# Refining a nanobody against toxin Doc

The target was toxin Doc from a Candidatus Anoxychlamydiales bacterium, possibly a single domain of the protein. Its binding site was mostly helical, with hydrophobic and polar side chains and some adjoining loop residues.

Target sequence: MKTYFLSYEQILFIHKNQIKNYGGIYSIRDKNLLKSAIAQPKITFKGKYLHPNIFQMAAAYLFHIVNNHPFIDGNKRTGLVAALIFLEINNIVFKESNEKVEKNVLKIAQGKMDKNEIAIWLKSRSK

Starting nanobody: QVQLQESGGGLVQAGGSLRLSCAASGNTFFNYRMGWYRQAPGKEREFVAAILRGGNTDYADSVKGRFTISRDNAKNTVYLQMNSLKPEDTAVYYCASVVNLYWGQGTQVTVSS

The predicted pose of the binder on its target:
């Protein structure tokens, strides 16, 4: 089964959209941290994905974009939207209340949810 | 950018049918998931149906068996076939793109008893 990953250009488009709609400075703070965050979901070790399922890959987008802080503004929004789009282009629909999403994204930014906990959350609310 | 334009709303008697259309333009990456939501007066916007580019569908329980979502990827258009309409289906129907990033302006559906 083939997994569809987001490109660097697609992540930049997502970021531009989030800045346009919700405000902030449209600028990359650290290009190397951005490239690192985007690479995490597809990273391999000994020919196998380090994140071996779709939900762990989505969690890697969310976690690393949020915590690498590669943009001046919009890191939380971009990380969340990137993870959710990744699920959807891989035929998985995530449904959660806005209140719970905001709470969990704040926890991620505060270091209170690790990638495994994020993957469990995303799976529990996905079909 | 993505723009979404709904059409096909109108007035119909209970038990009747309508077909809504949502034409998408712009960056096709964001059309991977297309969905329909509705908002009745005084109520929160609620999910109706969604379809992925691969054809997987999802429906709210209140419309299963009566509504069918489909898409024509060549036209970048999503359809909602609404059969056996009830007065409770009266609402403004909105089209939405992947993760609800983009919304249409809505089309009114009114079902008279």
């Amino acid at each position: 089964m083939k997994t569809y990953f987001l490109s660097y250009e697609q992540i930049l488009f997502i970021h531009k959209n989030q800045i346009k709609n919700y405000g902030g400075i449209y600028s990359i703070r650290d290009k190397n941290l951005l490239k690192s965050a985007i690479a995490q979901p597809k990273i391999t070790f000994k020919g196998k994905y380090l994140h071996p399922n779709i939900f762990q890959m989505a969690a890697a987008y969310l976690f690393h974009i949020v915590n690498n802080h590669p943009f001046i503004d919009g890191n939380k929004r971009t990380g969340l939207v990137a993870a959710l789009i990744f699920l959807e282009i891989n035929n998985i629909v995530f449904k959660e209340s806005n209140e719970k999403v905001e709470k969990n994204v704040l926890k991620i930014a505060q270091g209170k949810m690790d990638k495994n906990e994020i993957a469990i959350w995303l799976k529990s609310r996905s079909k | 950018q993505v723009q979404l334009q709904e059409s096909g709303g109108g007035l119909v008697q209970a038990g009747g049918s309508l077909r809504l259309s949502c034409a998408a333009s712009g960056n096709t990456f964001f059309n991977y998931r297309m969905g329909w939501y509705r908002q009745a007066p005084g109520k929160e916007r609620e999910f109706v149906a969604a379809i992925l580019r691969g054809g997987n569908t999802d429906y709210a329980d209140s419309v299963k068996g009566r509504f069918t979502i489909s898409r024509d990827n060549a036209k970048n258009t999503v359809y909602l076939q609404m059969n056996s309409l009830k007065p409770e289906d009266t609402a403004v129907y909105y089209c939405a793109s992947v993760v609800n990033l983009y919304w249409g302006q809505g089309t009114q559906v009114t079902v008279s008893s």

Residues are numbered sequentially along each chain, not by an antibody scheme. All structures and binding changes were computed by a model, not measured. Each trial altered the baseline, the best nanobody so far, at several positions together, so no replacement was tested alone.

## Trial 1

The replacements p.Asn27Tyr, p.Leu101Ala and p.Tyr102Asn gave a large predicted loss. In the baseline, Asn27 in CDR1 touched target Phe13, while in CDR3 Leu101 rested on target Val81 and Tyr102 hydrogen-bonded to target Asn17. The variant could not be placed reliably; the shorter CDR3 side chains may have failed to reach their partners.

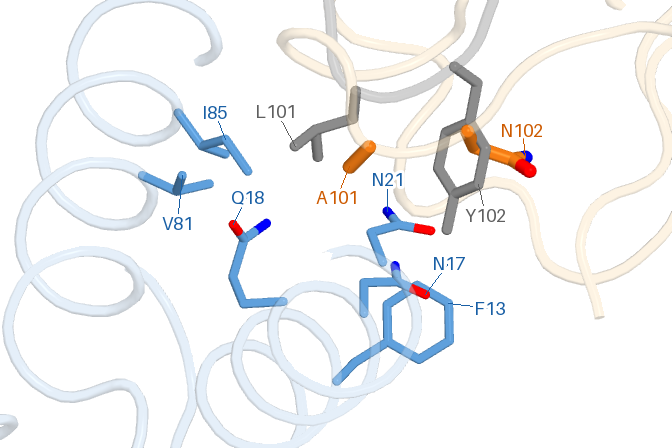
Positions of p.Leu101Ala and p.Tyr102Asn near target Asn17 and Val81, with old side chains gray, new ones orange and target residues blue. Throughout, dashed lines are the polar contacts of just the one model drawn; some don't hold up in repeat predictions, and the text doesn't count them.

## Trial 2

With p.Leu52Ser and p.Val98Leu, predicted binding was improved. In CDR2, Leu52 had lain against target Asn91 and Val93, whereas serine only grazed Asn91. In CDR3, Leu98 kept valine's contacts with target Ile85 and Glu88, perhaps filling the space better. Leu101 gained contact with target Asn17, although Arg33's packing and Val99's backbone hydrogen bond with target Glu88 were lost. Both replacements entered the baseline.

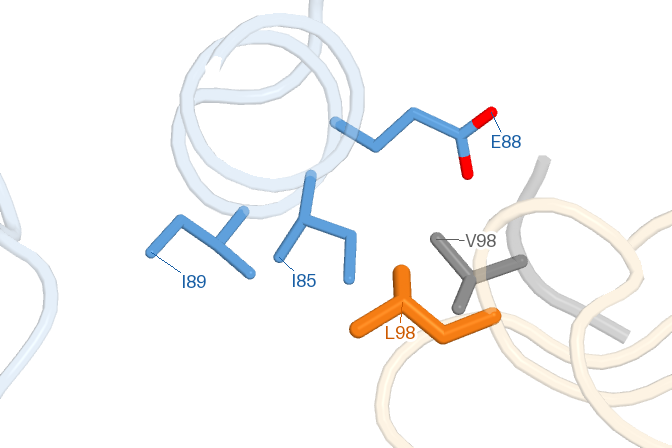
The p.Val98Leu replacement beside target Ile85, Glu88 and Ile89.

## Trial 3

Predicted affinity decreased sharply with p.Phe29Tyr, p.Asp58Asn and p.Val99Phe. Phe29 had contacted target Gln10, Ile85 and Ile89, Asp58 had formed a salt bridge with target Lys95, and Val99 had touched target Leu84, Ile85 and Glu88. No dependable pose emerged. A hydroxyl in hydrophobic surroundings, the lost charge or crowding at position 99 could each have contributed.

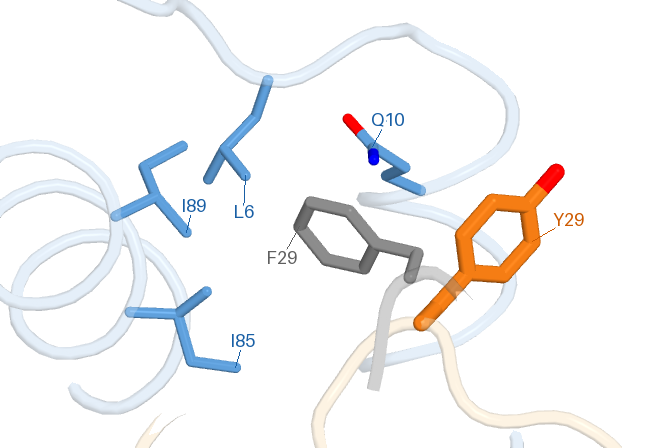
The p.Phe29Tyr replacement with target Leu6, Gln10, Ile85 and Ile89.

## Trial 4

Combining p.Asn31Leu and p.Ser52Met produced a predicted gain. Position 31 in CDR1 made no lasting target contact before or after, and Met52 merely brushed target Glu88 as well as Asn91, so direct contacts explained little.

Elsewhere, Arg33's packing and Val99's backbone bond with target Glu88 returned, as did Tyr102's bond to target Asn17. Phe29 lost target Ile89, Asp58 lost its salt bridge, and Leu101 lost a backbone bond to target Asn17. Both replacements were carried forward.

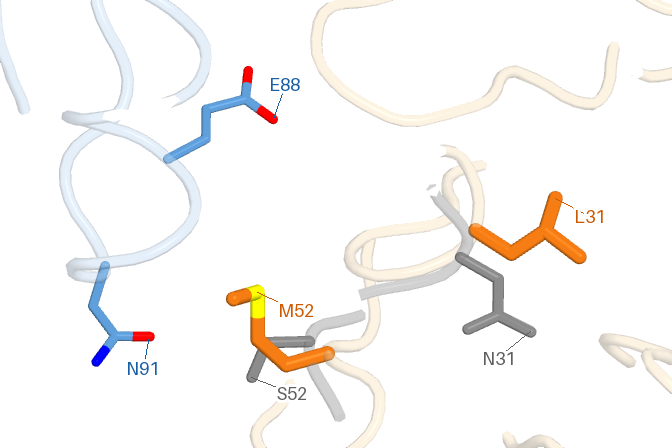
The p.Ser52Met and p.Asn31Leu replacements, shown with target Glu88 and Asn91.

## Trial 5

The pair p.Tyr32Arg and p.Leu101Pro greatly reduced predicted binding. Arg32 still met target Ile89, as tyrosine had. Position 101 exchanged its packing on target Val81 for backbone hydrogen bonds with target Asn17 and Asn21. Despite added packing by Phe29, Phe30 and Met52, Leu98 left target Ile85 and Glu88, and Val99 lost its backbone bond. Proline's constrained backbone may have distorted CDR3.

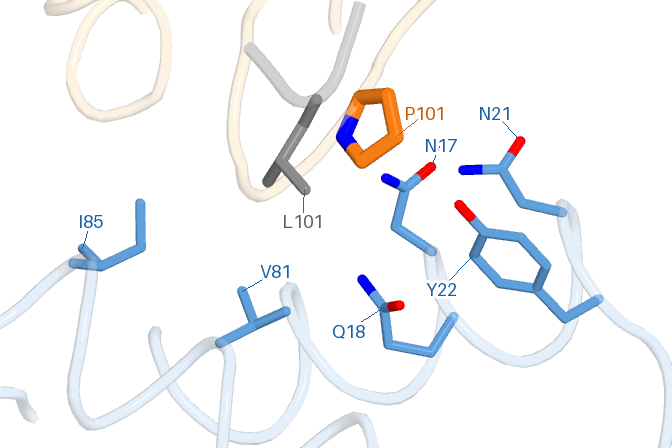
The p.Leu101Pro replacement near target Asn17, Asn21 and Val81.

## Trial 6

A large predicted loss followed p.Met52Leu and p.Tyr102Glu. Leu52 packed more extensively than methionine, against target Glu88, Asn91, Ile92 and Val93, and Asp58 regained its salt bridge. However, the nanobody shifted, Glu102 lacked tyrosine's bond to target Asn17, and Val99 disengaged from target Leu84 and Glu88. Extra CDR2 contact apparently could not offset a loosened CDR3.

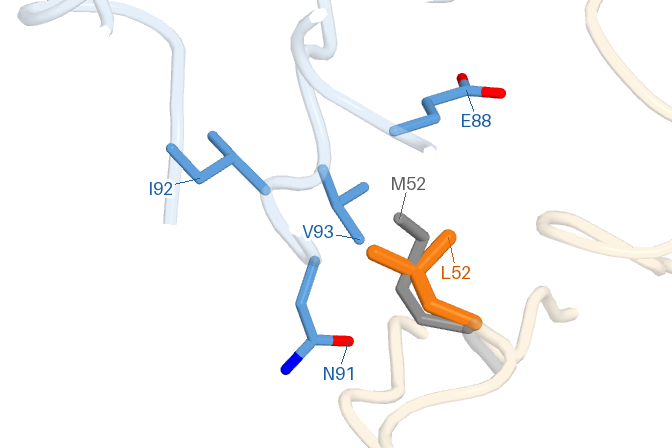
The p.Met52Leu replacement near target Glu88, Asn91, Ile92 and Val93, with the old binder laid onto the new pose.

## Trial 7

With p.Phe30Ile and p.Tyr102Arg, predicted affinity decreased steeply. Phe30 had rested against target Phe13, and Tyr102 had bonded to target Asn17. The variant's position was uncertain, but both replacements removed aromatic rings, whose flat faces may have suited this helix.

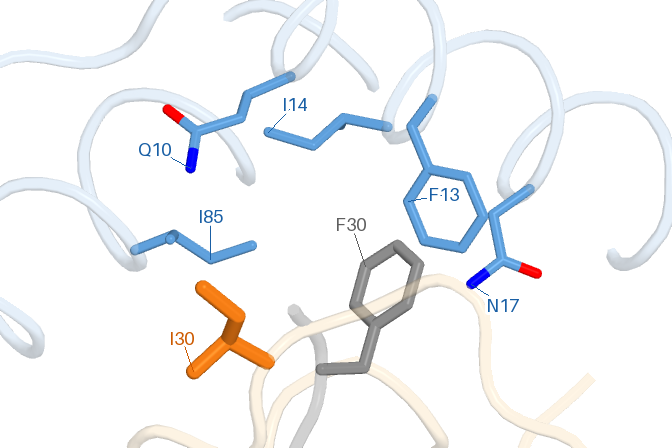
The p.Phe30Ile replacement near target Phe13, Ile14 and Asn17.

## Trial 8

Predicted binding was reduced by p.Asn27Ala and p.Asn56Arg. Ala27 packed against target Phe13, which asparagine had only skimmed. In CDR2, Arg56 turned a glancing contact with target Asn91 into packing and a hydrogen bond to that residue's backbone. These closer contacts did not explain the loss.

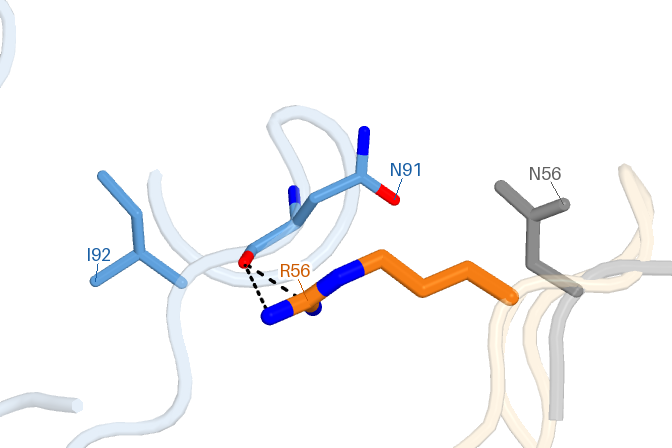
The p.Asn56Arg replacement beside target Asn91 and Ile92.

## Trial 9

Together, p.Asn27Ile, p.Arg33Ser and p.Leu101Phe caused a large predicted loss. Asn27 had lightly touched target Phe13, Leu101 had contacted target Val81, and Arg33 had formed a salt bridge with target Glu88. No reliable complex was obtained. Serine could not supply that charge pairing, one plausible cause.

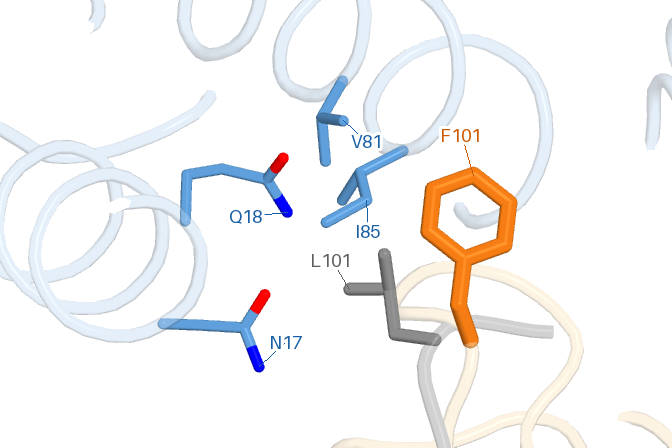
The p.Leu101Phe replacement near target Asn17 and Val81, with the variant laid onto the earlier pose.

## Trial 10

The CDR1 replacements p.Asn27Phe and p.Phe29Ile strongly reduced predicted binding. Asn27 had lain at the edge of target Phe13, while Phe29 had spanned target Leu6, Gln10 and Ile85. The resulting pose was unreliable. Isoleucine may have fitted that patch poorly, or a ring at position 27 may have crowded the loop.

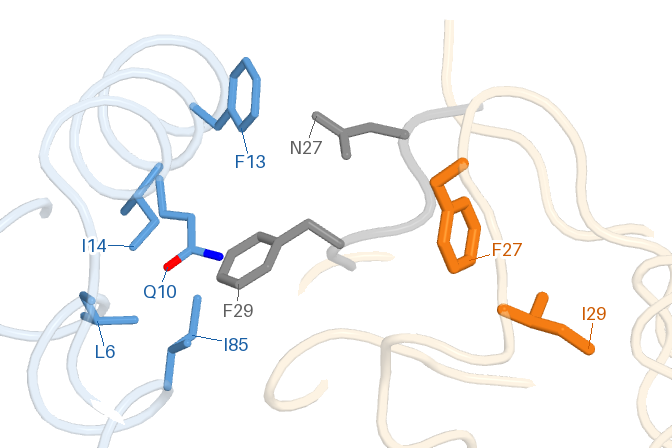
The p.Phe29Ile and p.Asn27Phe replacements near target Leu6, Gln10, Phe13 and Ile85, with the variant laid onto the earlier pose.

## Trial 11

For p.Arg33Thr with p.Tyr102Asp, the predicted loss was large. Threonine could not reproduce arginine's salt bridge with target Glu88, and aspartate was probably too short to copy tyrosine's bond to target Asn17. The model found no convincing placement.

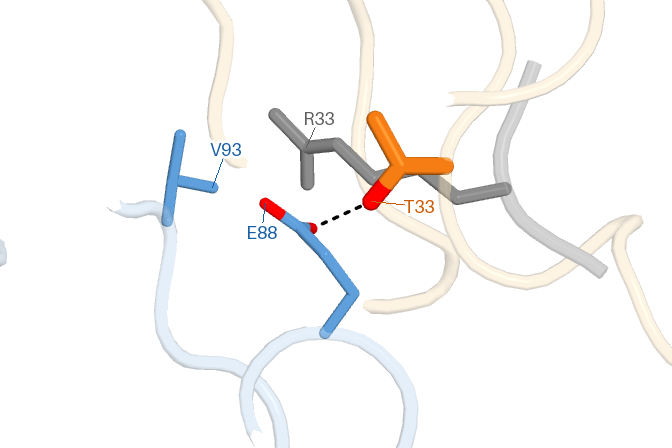
The p.Arg33Thr replacement with target Glu88 and Val93.

## Trial 12

Introducing p.Phe30Asp, p.Val99Asp and p.Tyr102Asp lowered predicted affinity markedly. The original residues had met target Phe13, the target's Leu84, Ile85 and Glu88, and target Asn17, respectively. No trustworthy pose was found. Carboxylates are costly to bury against hydrophobic surfaces, and Asp99 may also have repelled target Glu88.

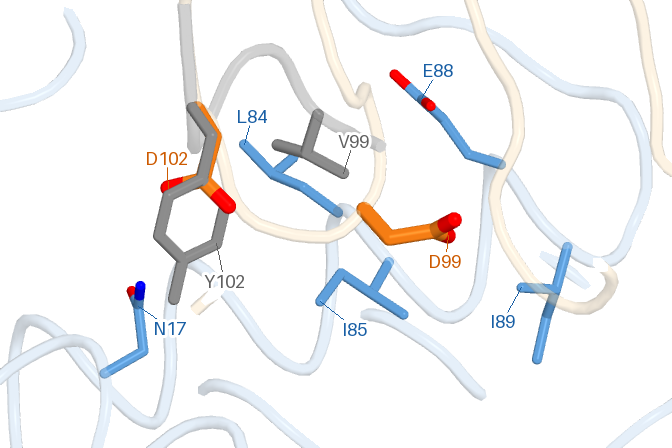
The p.Val99Asp and p.Tyr102Asp replacements near target Asn17, Ile85 and Glu88, with the variant laid onto the earlier pose.

## Trial 13

Predicted binding was much reduced with p.Arg33Ser and p.Leu98Ser. Ser33 scarcely reached target Glu88, and the salt bridge disappeared. Ser98 hydrogen-bonded to that glutamate but gave up leucine's packing on target Ile85, Glu88 and Ile89. New contacts from Phe30 and Tyr32 apparently could not repay the lost charge pairing and hydrophobic cover.

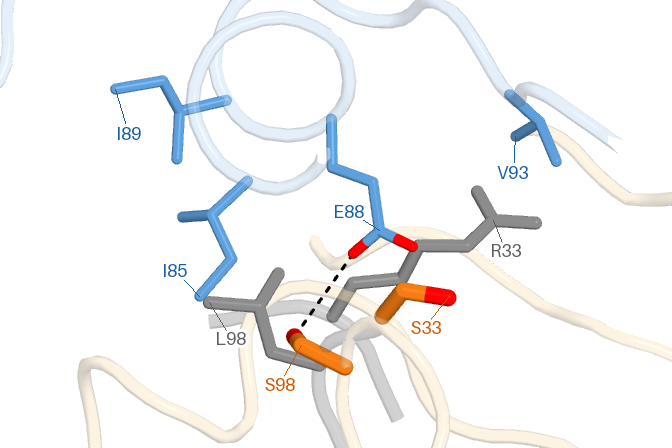
The p.Leu98Ser and p.Arg33Ser replacements near target Ile85, Glu88 and Ile89.

## Trial 14

With p.Tyr32Met, p.Gly54Asp and p.Val99Ala, predicted affinity increased. Met32 preserved tyrosine's contact with target Ile89, and position 54 in CDR2 still made no consistent contact. Ala99 gave up valine's packing on target Leu84 and Glu88 but kept Ile85 and the backbone bond to Glu88. Phe29 additionally reached target Phe13 and Ile14, suggesting that smaller side chains let the loops settle more closely. All three replacements joined the baseline.

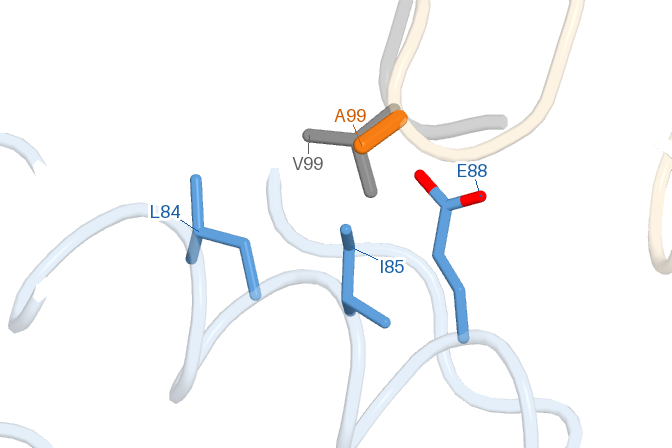
The p.Val99Ala replacement beside target Leu84, Ile85 and Glu88.

## Trial 15

The replacements p.Asn56Glu and p.Tyr102Phe gave a predicted loss. Glu56, like asparagine, only brushed target Asn91. Phe102 packed against target Phe13 and Asn17 but lacked the hydroxyl for tyrosine's hydrogen bond, a possible cause. Phe29 traded target Phe13 and Ile14 for Ile89, Phe30 gained target Ile14 and Ile85, and Met52 lost target Ile89.

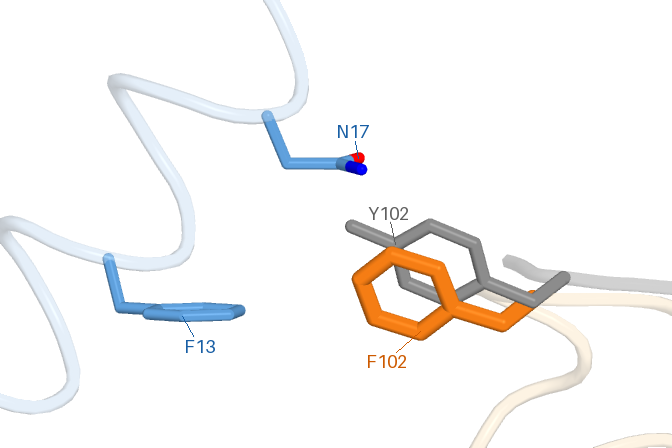
The p.Tyr102Phe replacement with target Phe13 and Asn17.

## Trial 16

Predicted affinity decreased greatly with p.Asn27Gly, p.Phe29Tyr and p.Arg33Phe. Asn27 had touched target Phe13, Phe29 had covered the patch formed by target Leu6, Gln10, Phe13, Ile14 and Ile85, and Arg33 had paired with target Glu88. The variant had no well-defined pose. Added flexibility, a buried hydroxyl and the missing charge were all possible causes.

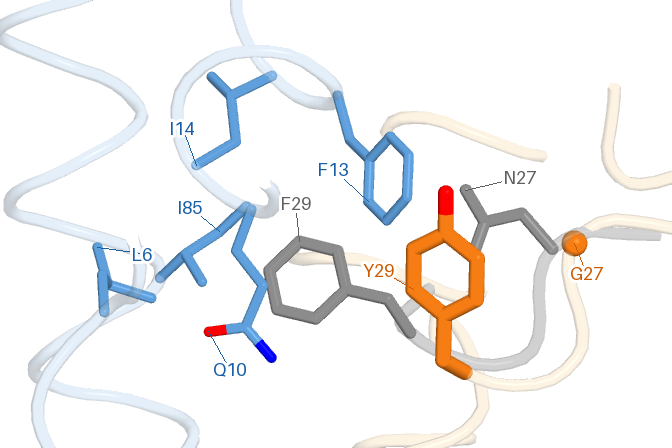
The p.Phe29Tyr and p.Asn27Gly replacements near target Gln10, Phe13 and Ile85, with the variant laid onto the earlier pose.

## Trial 17

The pair p.Leu98Phe and p.Leu101Lys brought a large predicted loss. Leu98 had fitted against target Ile85, Glu88 and Ile89, and Leu101 against target Val81. The complex could not be modelled with confidence. Phenylalanine may have been too bulky, while lysine brought charge to a hydrophobic contact.

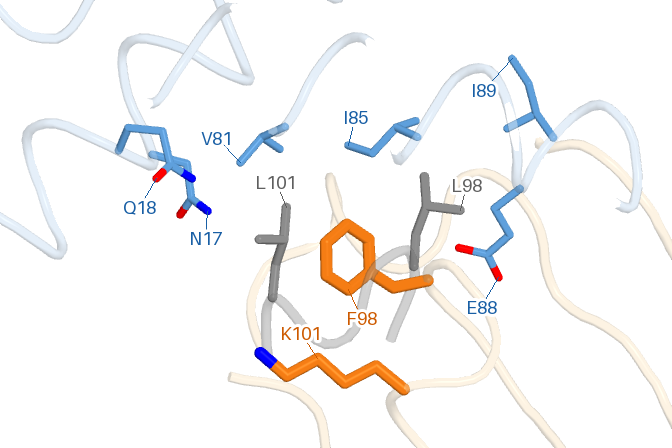
The p.Leu98Phe and p.Leu101Lys replacements near target Val81, Ile85, Glu88 and Ile89.

## The resulting design

The best design came from trial 14, with a confidently modelled interface and a large predicted gain over the start. It carried p.Asn31Leu, p.Tyr32Met, p.Leu52Met, p.Gly54Asp, p.Val98Leu and p.Val99Ala.

Final nanobody: QVQLQESGGGLVQAGGSLRLSCAASGNTFFLMRMGWYRQAPGKEREFVAAIMRDGNTDYADSVKGRFTISRDNAKNTVYLQMNSLKPEDTAVYYCASLANLYWGQGTQVTVSS

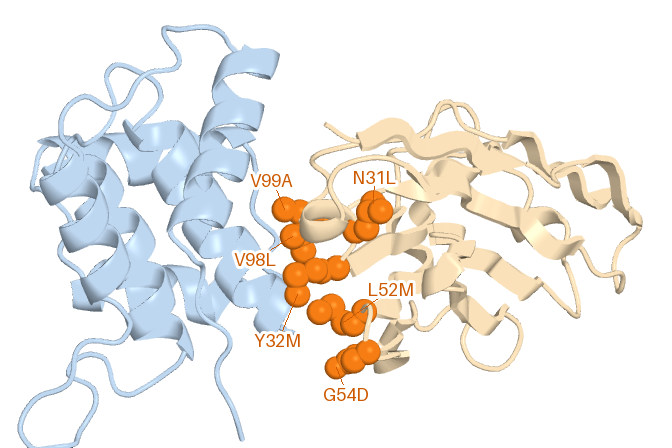
The final complex, with the target pale blue, the binder pale orange and side chains differing from the start as orange spheres.

## What the predictions favored

The predictions favored hydrophobic cover from CDR1 and CDR3, though these preferences were inferred from combined replacements. The nanobody's Phe29 and Phe30 supplied aromatic rings around target Phe13. Medium-sized nonpolar side chains suited the neighboring surface: Leu98 on target Ile85 and Ile89, Met32 and Met52 on target Ile89, and Leu101 on target Val81. Position 99 favored a small nonpolar residue with its backbone bonded to target Glu88.

The favored polar partners were Arg33 for target Glu88 and Tyr102 for target Asn17; every variant that replaced either had reduced predicted binding. The predictions also argued against charges on the hydrophobic surface, aromatic bulk at positions 98, 99 and 101, proline at 101, and pursuing extra CDR2 contacts at the expense of CDR3.